The target is TssJ, a type VI secretion system lipoprotein from Photorhabdus: MKNKTNFYNVIKRSFSVLLIIFLINGCSDSISNNEKRLQAIEQARPVYANNAIRLKMTADPQLNVFNNMPNSCTILIAQAEKREQLDKLLANPTLLRNLFAGTGATENILQLDNYVMMPGQSVSLHIDRAEQARYIALIAGYYPAPDSAHVRVLSLPLRLEQRGWWNKSWNAEFVPMNIDLMLGRYAITRSNVSAGNAGDEVIFPEQTAESDNRNLLRK

The starting design is a 92-residue minibinder: EPGDRIRVTATITVTTADGVRVTNHYALDLPRDVSPGERRQQRRQLEQFRDALAANEEYARRRFADTADPASLAEARRQYEAFNDVIERLIQ

In silico complex, binder last:
């Protein structure tokens, strides 16, 4: 009888240790998969791609009204590696005025395109994705000066693919982007963004990073 | 007559050597019979159109200098020049 009781207690201890080991391994695998996904996003190479940004713009017949008259509106399209580089550009009114008035290289802007929209115009532009670009800003030069209603800052889209069934791995690559921009009388009235093919898992990393930051702040 | 309008449209396309087509649609719609004050305002709008068209032609030239089919680029330039001539006539 004592030997039976001791044997049962030994089995319970062994079973408890096996459960702990099993649980620890399960948690590690789950955390590792999410970390692999984030690493793939960060490691995605922002290579140059010809015509990878399709920008369709449609201007209201009363585009950029000033003095009861519609006016042309210059659109700046800026590509940068980091969002902060676009934020610094947008926070500098003198630099923006100069860019709208002409051309020139700016520090930390990988590519700058300048296109003039007229009232009632529609256009489809094919813009190259610059090497190292991860973010794009669309800046509409409404009179007298653009504000937040005249700006869209977007991350460039990635396609995610999980490969393998035993050693799951993530691959992330940049894909072509479609932007539909509606330019109203006083502001950008609509901006639709899409990328990838049907069935693709496509993300815009800025939205994912913002959500993660909010969760971290909450603890 | 109050219903008379000046309507000008243009569609200008550049085709790359690999067959990508970039199309630009322009629409200008102005009343014909206007007061002298309204005509001055209309002239300022047309001058903005002319300047914008020149900027768009320059953009197309820079963007497609190395990638466009040369005949397509030359045709697009002719179309830009023709539309500019219409705008200049409307300005006077």
């Amino acid at each position: 009888m004592k030997n039976k009781t001791n044997f049962y207690n030994v089995i319970k201890r062994s079973f408890s240790v096996l459960l702990i080991i099993f649980l620890i391994n399960g948690c590690s695998d789950s955390i590792s998969n999410n970390e692999k996904r984030l690493q793939a996003i960060e490691q995605a190479r922002p290579v140059y791609a010809n015509n990878a940004i399709r920008l369709k713009m449609t201007a209201d017949p009363q585009l950029n009204v000033f003095n009861n008259m519609p006016n042309s509106c210059t659109i700046l399209i800026a590509q940068a590696e980091k969002r902060e580089q676009l934020d610094k550009l947008l926070a500098n009114p003198t630099l923006l005025r100069n860019l709208f008035a002409g051309t020139g290289a700016t520090e930390n802007i990988l590519q700058l395109d300048n296109y003039v929209m007229m009232p009632g115009q529609s256009v489809s532009l094919h813009i190259d994705r610059a090497e190292q670009a991860r973010y794009i800003a669309l800046i509409a030069g409404y009179y007298p000066a653009p504000d937040s209603a005249h700006v869209r800052v977007l991350s460039l889209p990635l396609r995610l693919e999980q490969r393998g069934w035993w050693n799951k791995s993530w691959n992330a690559e940049f894909v072509p982007m479609n932007i539909d921009l509606m330019l109203g009388r006083y502001a950008i009235t609509r901006s639709n963004v899409s990328a990838g093919n049907a069935g693709d898992e496509v993300i815009f990393p800025e939205q994912t990073a913002e959500s993660d930051n909010r969760n971290l702040l909450r603890k | 007559e109050p219903g008379d309008r000046i309507r000008v449209t243009a569609t200008i396309t550049v085709t790359t050597a690999d067959g990508v087509r970039v199309t630009n649609h322009y629409a200008l719609d102005l009343p014909r019979d206007v007061s002298p004050g309204e005509r001055r305002q209309q002239r300022r709008q047309l001058e903005q159109f002319r300047d914008a068209l020149a900027a768009n032609e320059e953009y197309a030239r820079r963007r497609f200098a190395d990638t466009a089919d040369p005949a397509s680029l030359a045709e697009a330039r002719r179309q830009y020049e023709a539309f500019n001539d219409v705008i200049e006539r409307l300005i006077q």

The site centres on the target strands spanning Asp113 to Ile127, flanked by loops around target Asn51 and Asn71. The binder's second strand pairs, backbone to backbone, with target Ser122 and Ser124, while its first helix lies across target Tyr115, Val116 and Met118.

All structures and binding effects here are computed predictions, not measurements. Each candidate is compared with the parent sequence, the best design so far. Residues belong to the binder unless labelled as the target's.

## Candidate 1: Q45H and Y59H

Q45H with Y59H gives a predicted worse binder. On the first helix, Gln45 only grazes target Met69 and Pro70, while Tyr59 rests against target Tyr115. A smaller, more polar histidine may cover that ring less well, but the candidate has no reliable pose to confirm this.

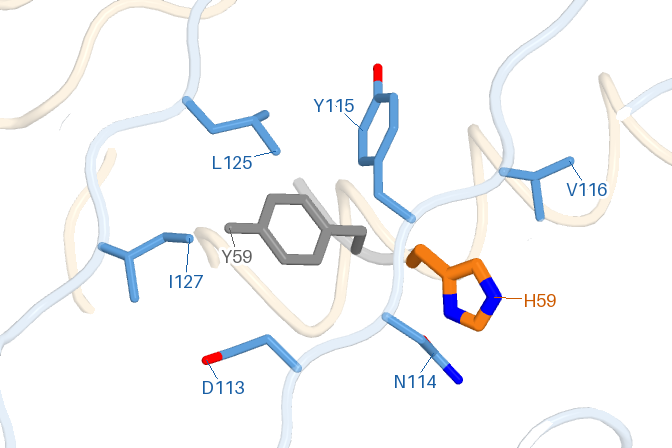
Y59H near target Tyr115 and Leu125, with the old side chain gray, the new one orange and target residues blue. These views use one predicted model apiece and draw its polar contacts as dashes; the discussion ignores those that don't recur across predictions.

## Candidate 2: N56S and R63N

If the binder acquires N56S and R63N, the complex is expected to be less stable. Helix residue Asn56 hydrogen-bonds to target Tyr115 and the backbone of target Val116. Arg63 bonds to target Asn51 and the backbone of target His126, and forms a salt bridge with target Asp128. The new contacts are uncertain, but both replacements are shorter, and asparagine lacks the charge for a salt bridge.

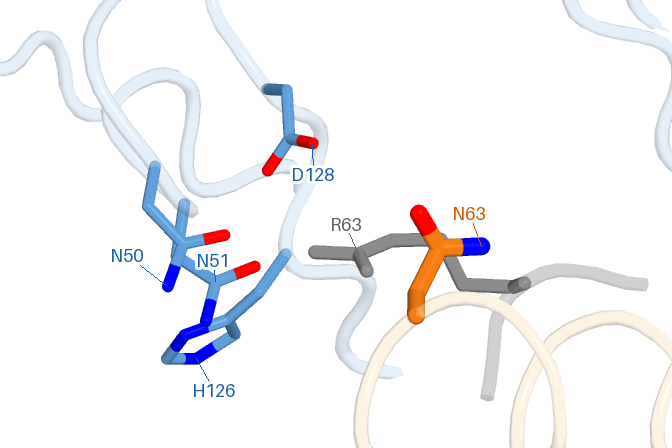
R63N beside target Asn51, His126 and Asp128.

## Candidate 3: D18L and Q48F

With D18L and Q48F applied, predicted binding is reduced. Asp18, in a loop, brushes target Asn50, and helix residue Gln48 hydrogen-bonds to target Asn71. No dependable pose emerges, perhaps because hydrophobic side chains offer these amides no hydrogen-bonding partner.

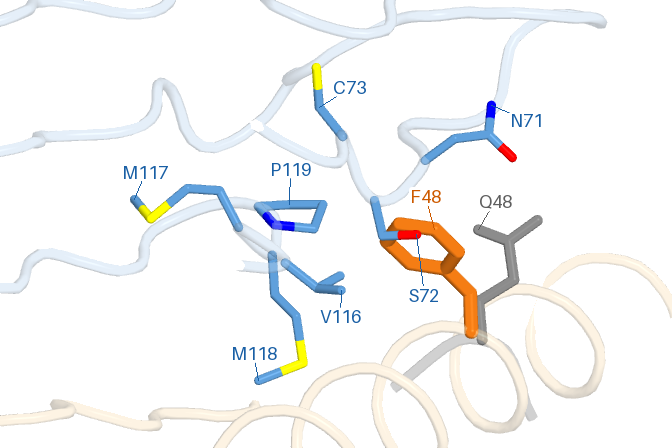
Q48F overlaid on the parent pose, near target Asn71 and Ser72.

## Candidate 4: Y26D and R62W

With Y26D and R62W, computed binding comes out weaker than for the parent sequence. Tyr26, on the pairing strand, lies against target Gln121, whereas Arg62 has no lasting target contact. Trading a broad ring for a short, charged group plausibly costs packing, though the candidate cannot be placed with confidence.

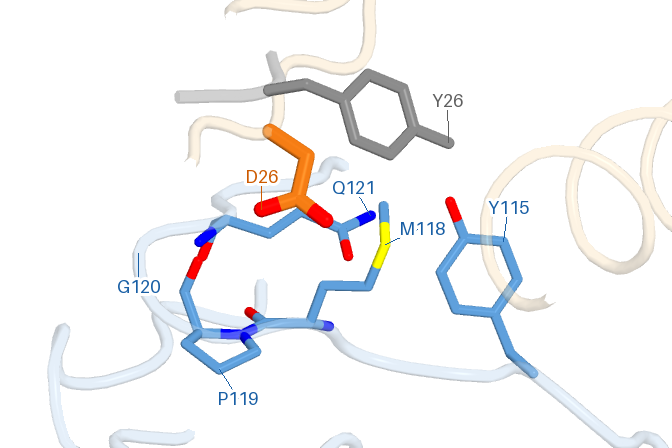
Y26D overlaid on the parent pose, near target Met118 and Gln121.

## Candidate 5: A52P and L53K

Relative to the parent sequence, A52P and L53K weaken the predicted association. Ala52 nestles against target Val116 and Met118, while Leu53 makes no consistent contact. The new pose is unresolved. Proline may distort the helix, and lysine may bring unwelcome charge near a hydrophobic patch.

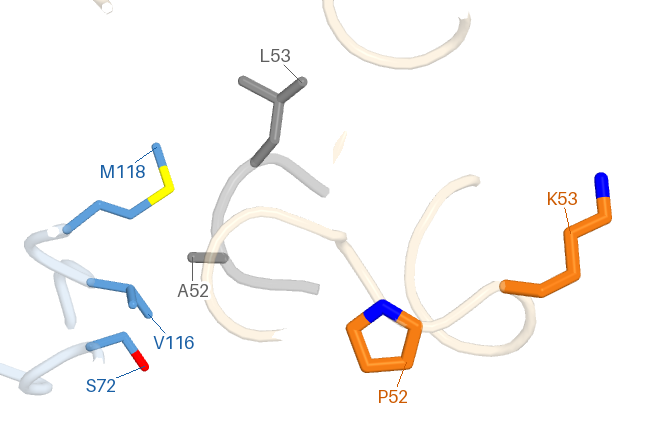
A52P and L53K overlaid on the parent pose, near target Val116 and Met118.

## Candidate 6: Q41H and Y59W

Q41H plus Y59W is modelled as a worse binder. Helix residue Gln41 bonds to the backbone of target Asn68 and touches target Met69, and Tyr59 meets target Tyr115. Histidine might miss that bond, or tryptophan might be too bulky, but without a trustworthy pose the cause stays open.

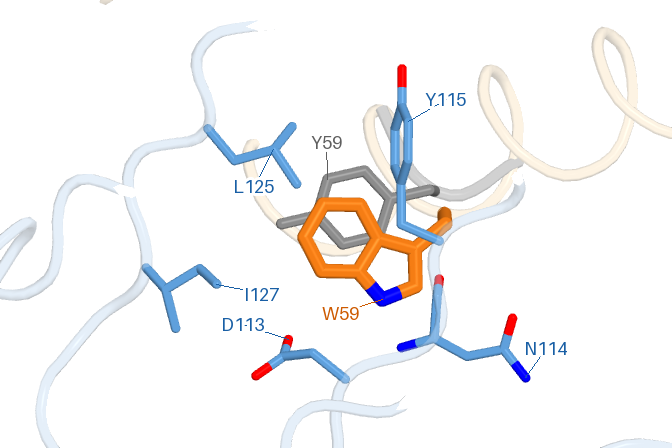
Y59W overlaid on the parent pose, near target Tyr115 and Ile127.

## Candidate 7: Y26V and N56T

Given Y26V and N56T, the complex is predicted to be less stable. Valine removes the ring that meets target Gln121, and threonine removes the amide linking target Tyr115 and Val116. Both replacements may be too short to reach these partners, although their placement is uncertain.

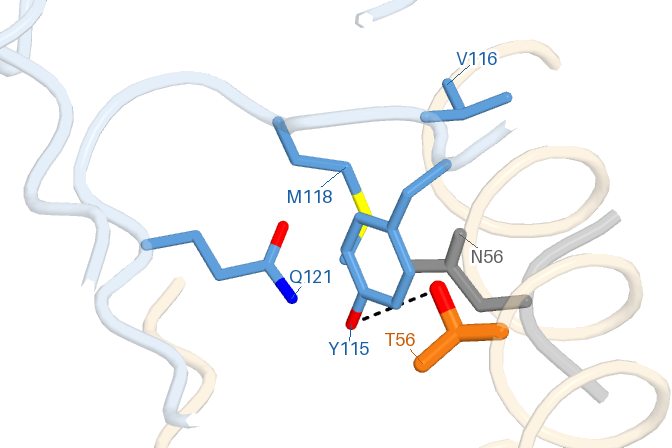
N56T beside target Tyr115 and Val116.

## Candidate 8: Y26W and N56T

With Y26W and N56T in place, modelled binding is reduced. Again no convincing pose appears, even with a large ring available for target Gln121. Suspicion falls on the shared N56T, but it is never tested alone, and position 26 may simply prefer tyrosine.

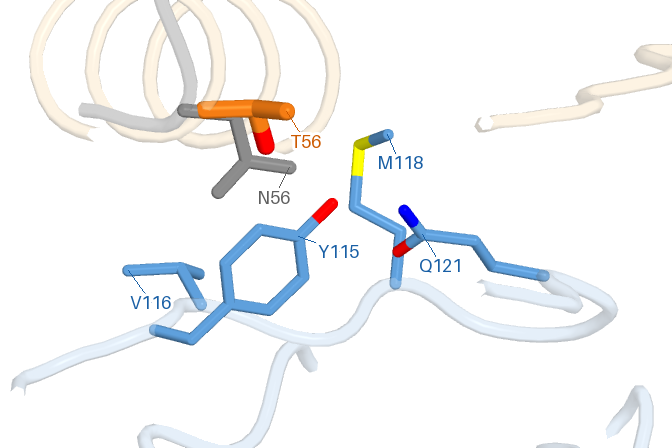
N56T among target Tyr115, Val116, Met118 and Gln121.

## Candidate 9: Y26H and Q41R

With Y26H and Q41R, predicted binding comes out weaker than the parent's. The ring facing target Gln121 shrinks, and a longer, charged side chain replaces the amide beside target Asn68 and Met69. Either could spoil the fit, and the model settles on no clear arrangement.

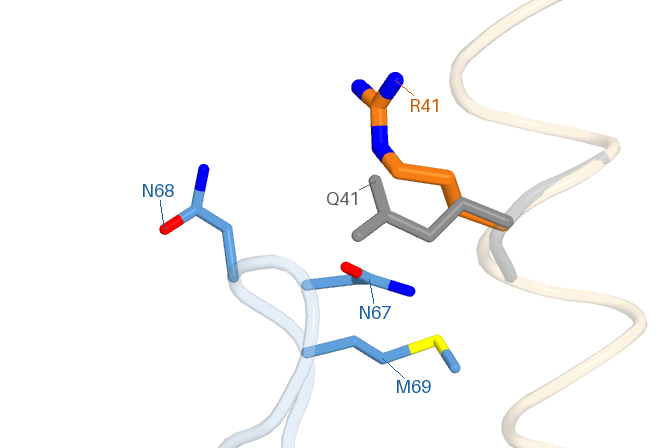
Q41R overlaid on the parent pose, near target Asn67, Asn68 and Met69.

## Candidate 10: L53F and R62N

Compared with the parent sequence, L53F and R62N weaken the computed association. Neither original helix residue steadily touches the target, and the new pose is unreliable, so contacts do not explain the result. The starting design remains the parent sequence.

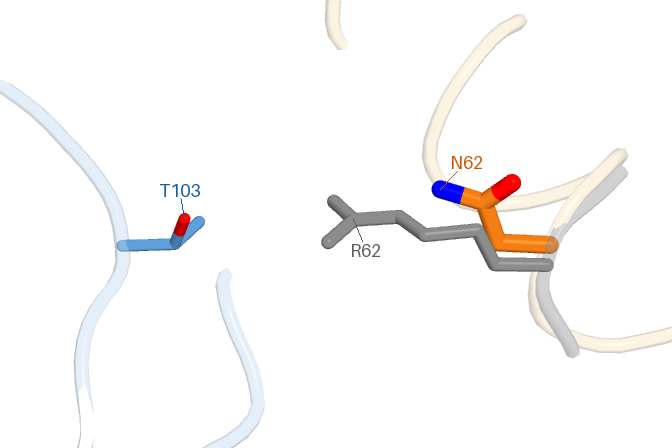
R62N overlaid on the parent pose, with target Thr103.

## Candidate 11: T23V and F49Y

T23V with F49Y gives a far better binder in the prediction. Val23 keeps threonine's backbone hydrogen bond to target Ser124, and Tyr49 sits against target Met118 as phenylalanine did. Leu53 now reaches that methionine too.

Valine suits a strand, and tyrosine preserves an aromatic face for the methionine, so the pair may refine the existing fit. The modest contact changes do not fully explain so large a gain, and neither substitution can take sole credit. Both enter the parent sequence.

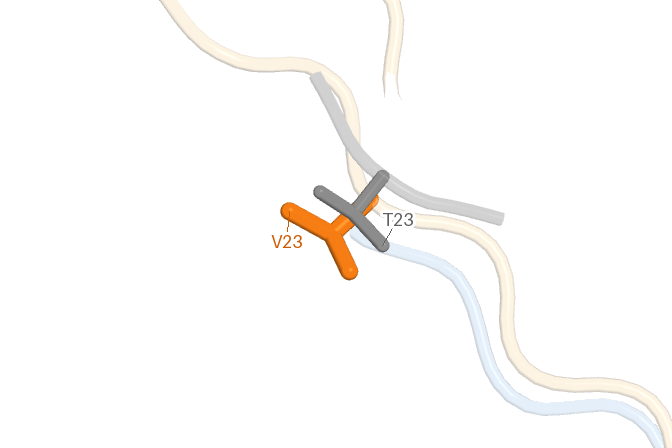
T23V, with no target residue close enough to be drawn.

## Candidate 12: Q48F and L53V

If the binder takes on Q48F and L53V, the complex is expected to be far less stable. In the current parent, Gln48 lies against target Asn71 and hydrogen-bonds to it and to the backbone of target Ser72. Phe48 holds no lasting contact, while Val53 still touches target Met118. That points to the lost glutamine as the likelier cause.

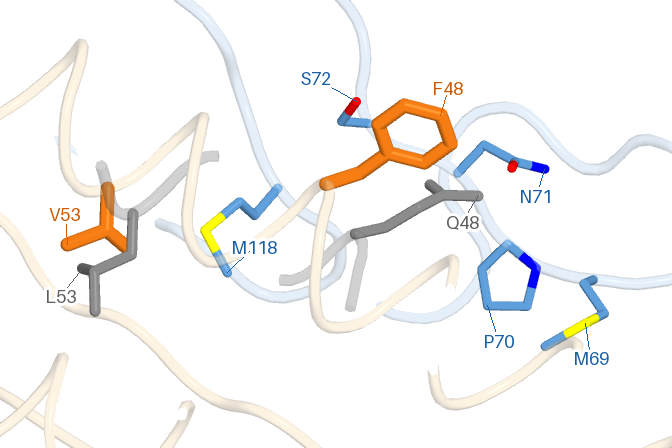
Q48F and L53V with target Asn71, Ser72 and Met118.

## Candidate 13: N24S and N56Q

With N24S and N56Q applied, predicted binding is enhanced. On the strand, Ser24 keeps the hydrogen bond to target Gln121 and the contact with target Val123, but gives up the bond to target Tyr115. Gln56 does what Asn56 does in the parent, bonding to target Tyr115, Gln121 and the Val116 backbone.

Elsewhere, Arg21 gains backbone pairing with target His126 and leans against target Asn51 and His126, while Ala52 and Leu53 lose touch with target Met118. A shorter strand residue and a longer helix residue may together let the binder settle into more extensive strand pairing. Both substitutions are carried forward.

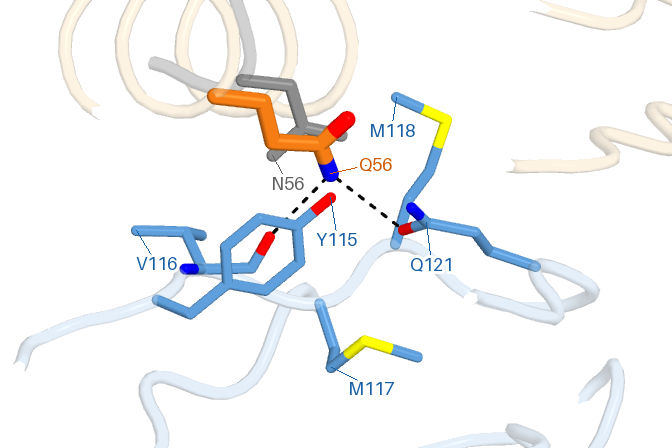
N56Q beside target Tyr115, Val116 and Gln121.

## Candidate 14: R21E and Q48F

With R21E and Q48F, computed binding comes out far weaker than for the parent sequence. Glutamate shortens the side chain lying along target Asn51 and His126 and reverses its charge. Phenylalanine cannot reproduce the hydrogen bonds from Gln48 to target Asn71 and Ser72. No credible pose remains, possibly because both flanks of the site suffer at once.

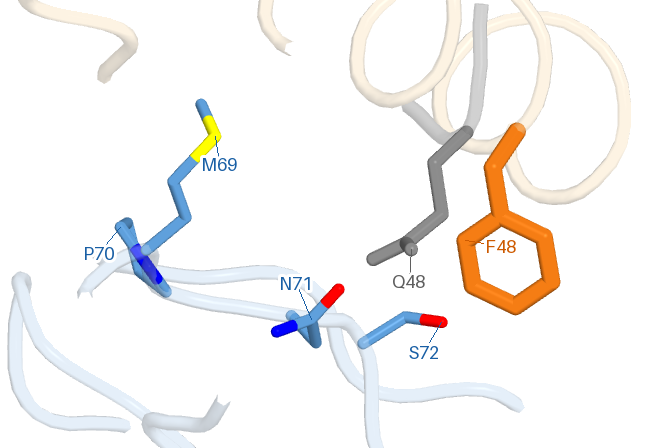
Q48F beside target Met69, Pro70, Asn71 and Ser72.

## Candidate 15: Q48N and Y49T

Relative to the parent sequence, Q48N and Y49T greatly weaken the predicted association. Gln48 engages target Asn71 and Ser72, and Tyr49 covers target Met118 and Pro119. Neither replacement keeps a steady contact, and the binder adopts a different pose. Asparagine retains the amide, so lost reach, the missing ring or both may be responsible.

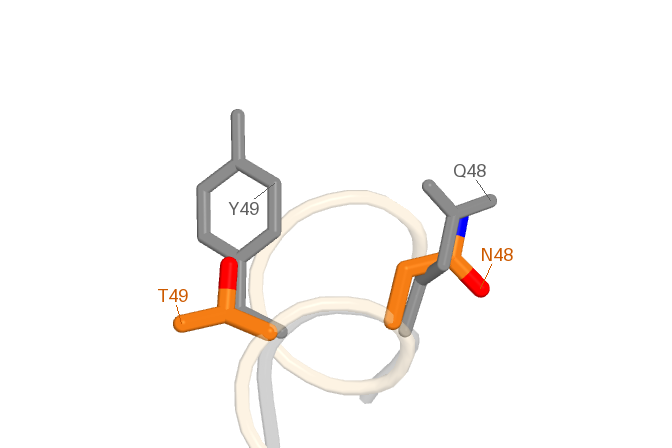
Q48N and Y49T with the parent binder overlaid on the new pose, where no target residue is close enough to be drawn.

## Candidate 16: R21H and S24M

R21H plus S24M is predicted to make a far worse binder. Histidine lacks arginine's flexible reach along target Asn51 and His126, and methionine may crowd the space serine occupies by target Gln121 and Val123. Either could disturb the strand pairing, though the pose is too uncertain to tell.

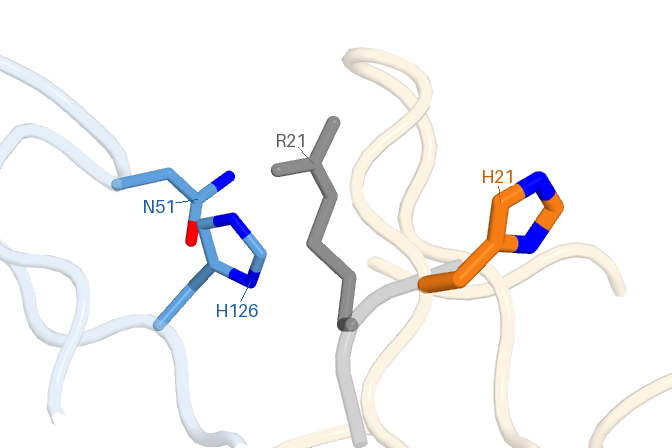
R21H overlaid on the parent pose, near target Asn51 and His126.

## What the target wants

The best design is candidate 13, which carries T23V, N24S, F49Y and N56Q. Its interface is confidently modelled, and it is predicted to bind far better than the starting design.

Its sequence is: EPGDRIRVTATITVTTADGVRVVSHYALDLPRDVSPGERRQQRRQLEQYRDALAAQEEYARRRFADTADPASLAEARRQYEAFNDVIERLIQ

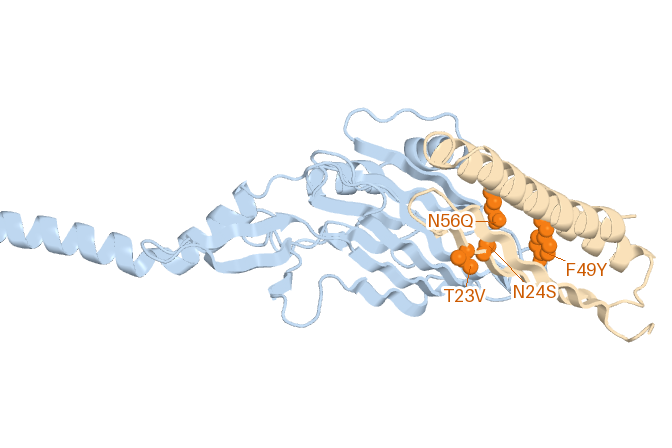
The final complex, with the target pale blue, the binder pale orange and side chains that differ from the start as orange spheres.

The predictions favor a strand whose backbone at positions 21, 23 and 25 pairs with target His126, Ser124 and Ser122. It does best with arginine at 21, valine at 23, a small polar serine at 24 and tyrosine at 26.

On the helix, they favor glutamine at 48 for target Asn71 and Ser72, and at 56 for target Tyr115, Val116 and Gln121. Tyr49 and Tyr59 cover target Met118 and Tyr115 respectively, small Ala52 fits against target Val116, and Arg63 complements target Asp128.

Because substitutions come in pairs, these individual preferences are inferences. The predictions argue against phenylalanine at 48, short side chains at 49 and 56, bulk at 24, proline within the helix, and giving up the arginines at 21 and 63.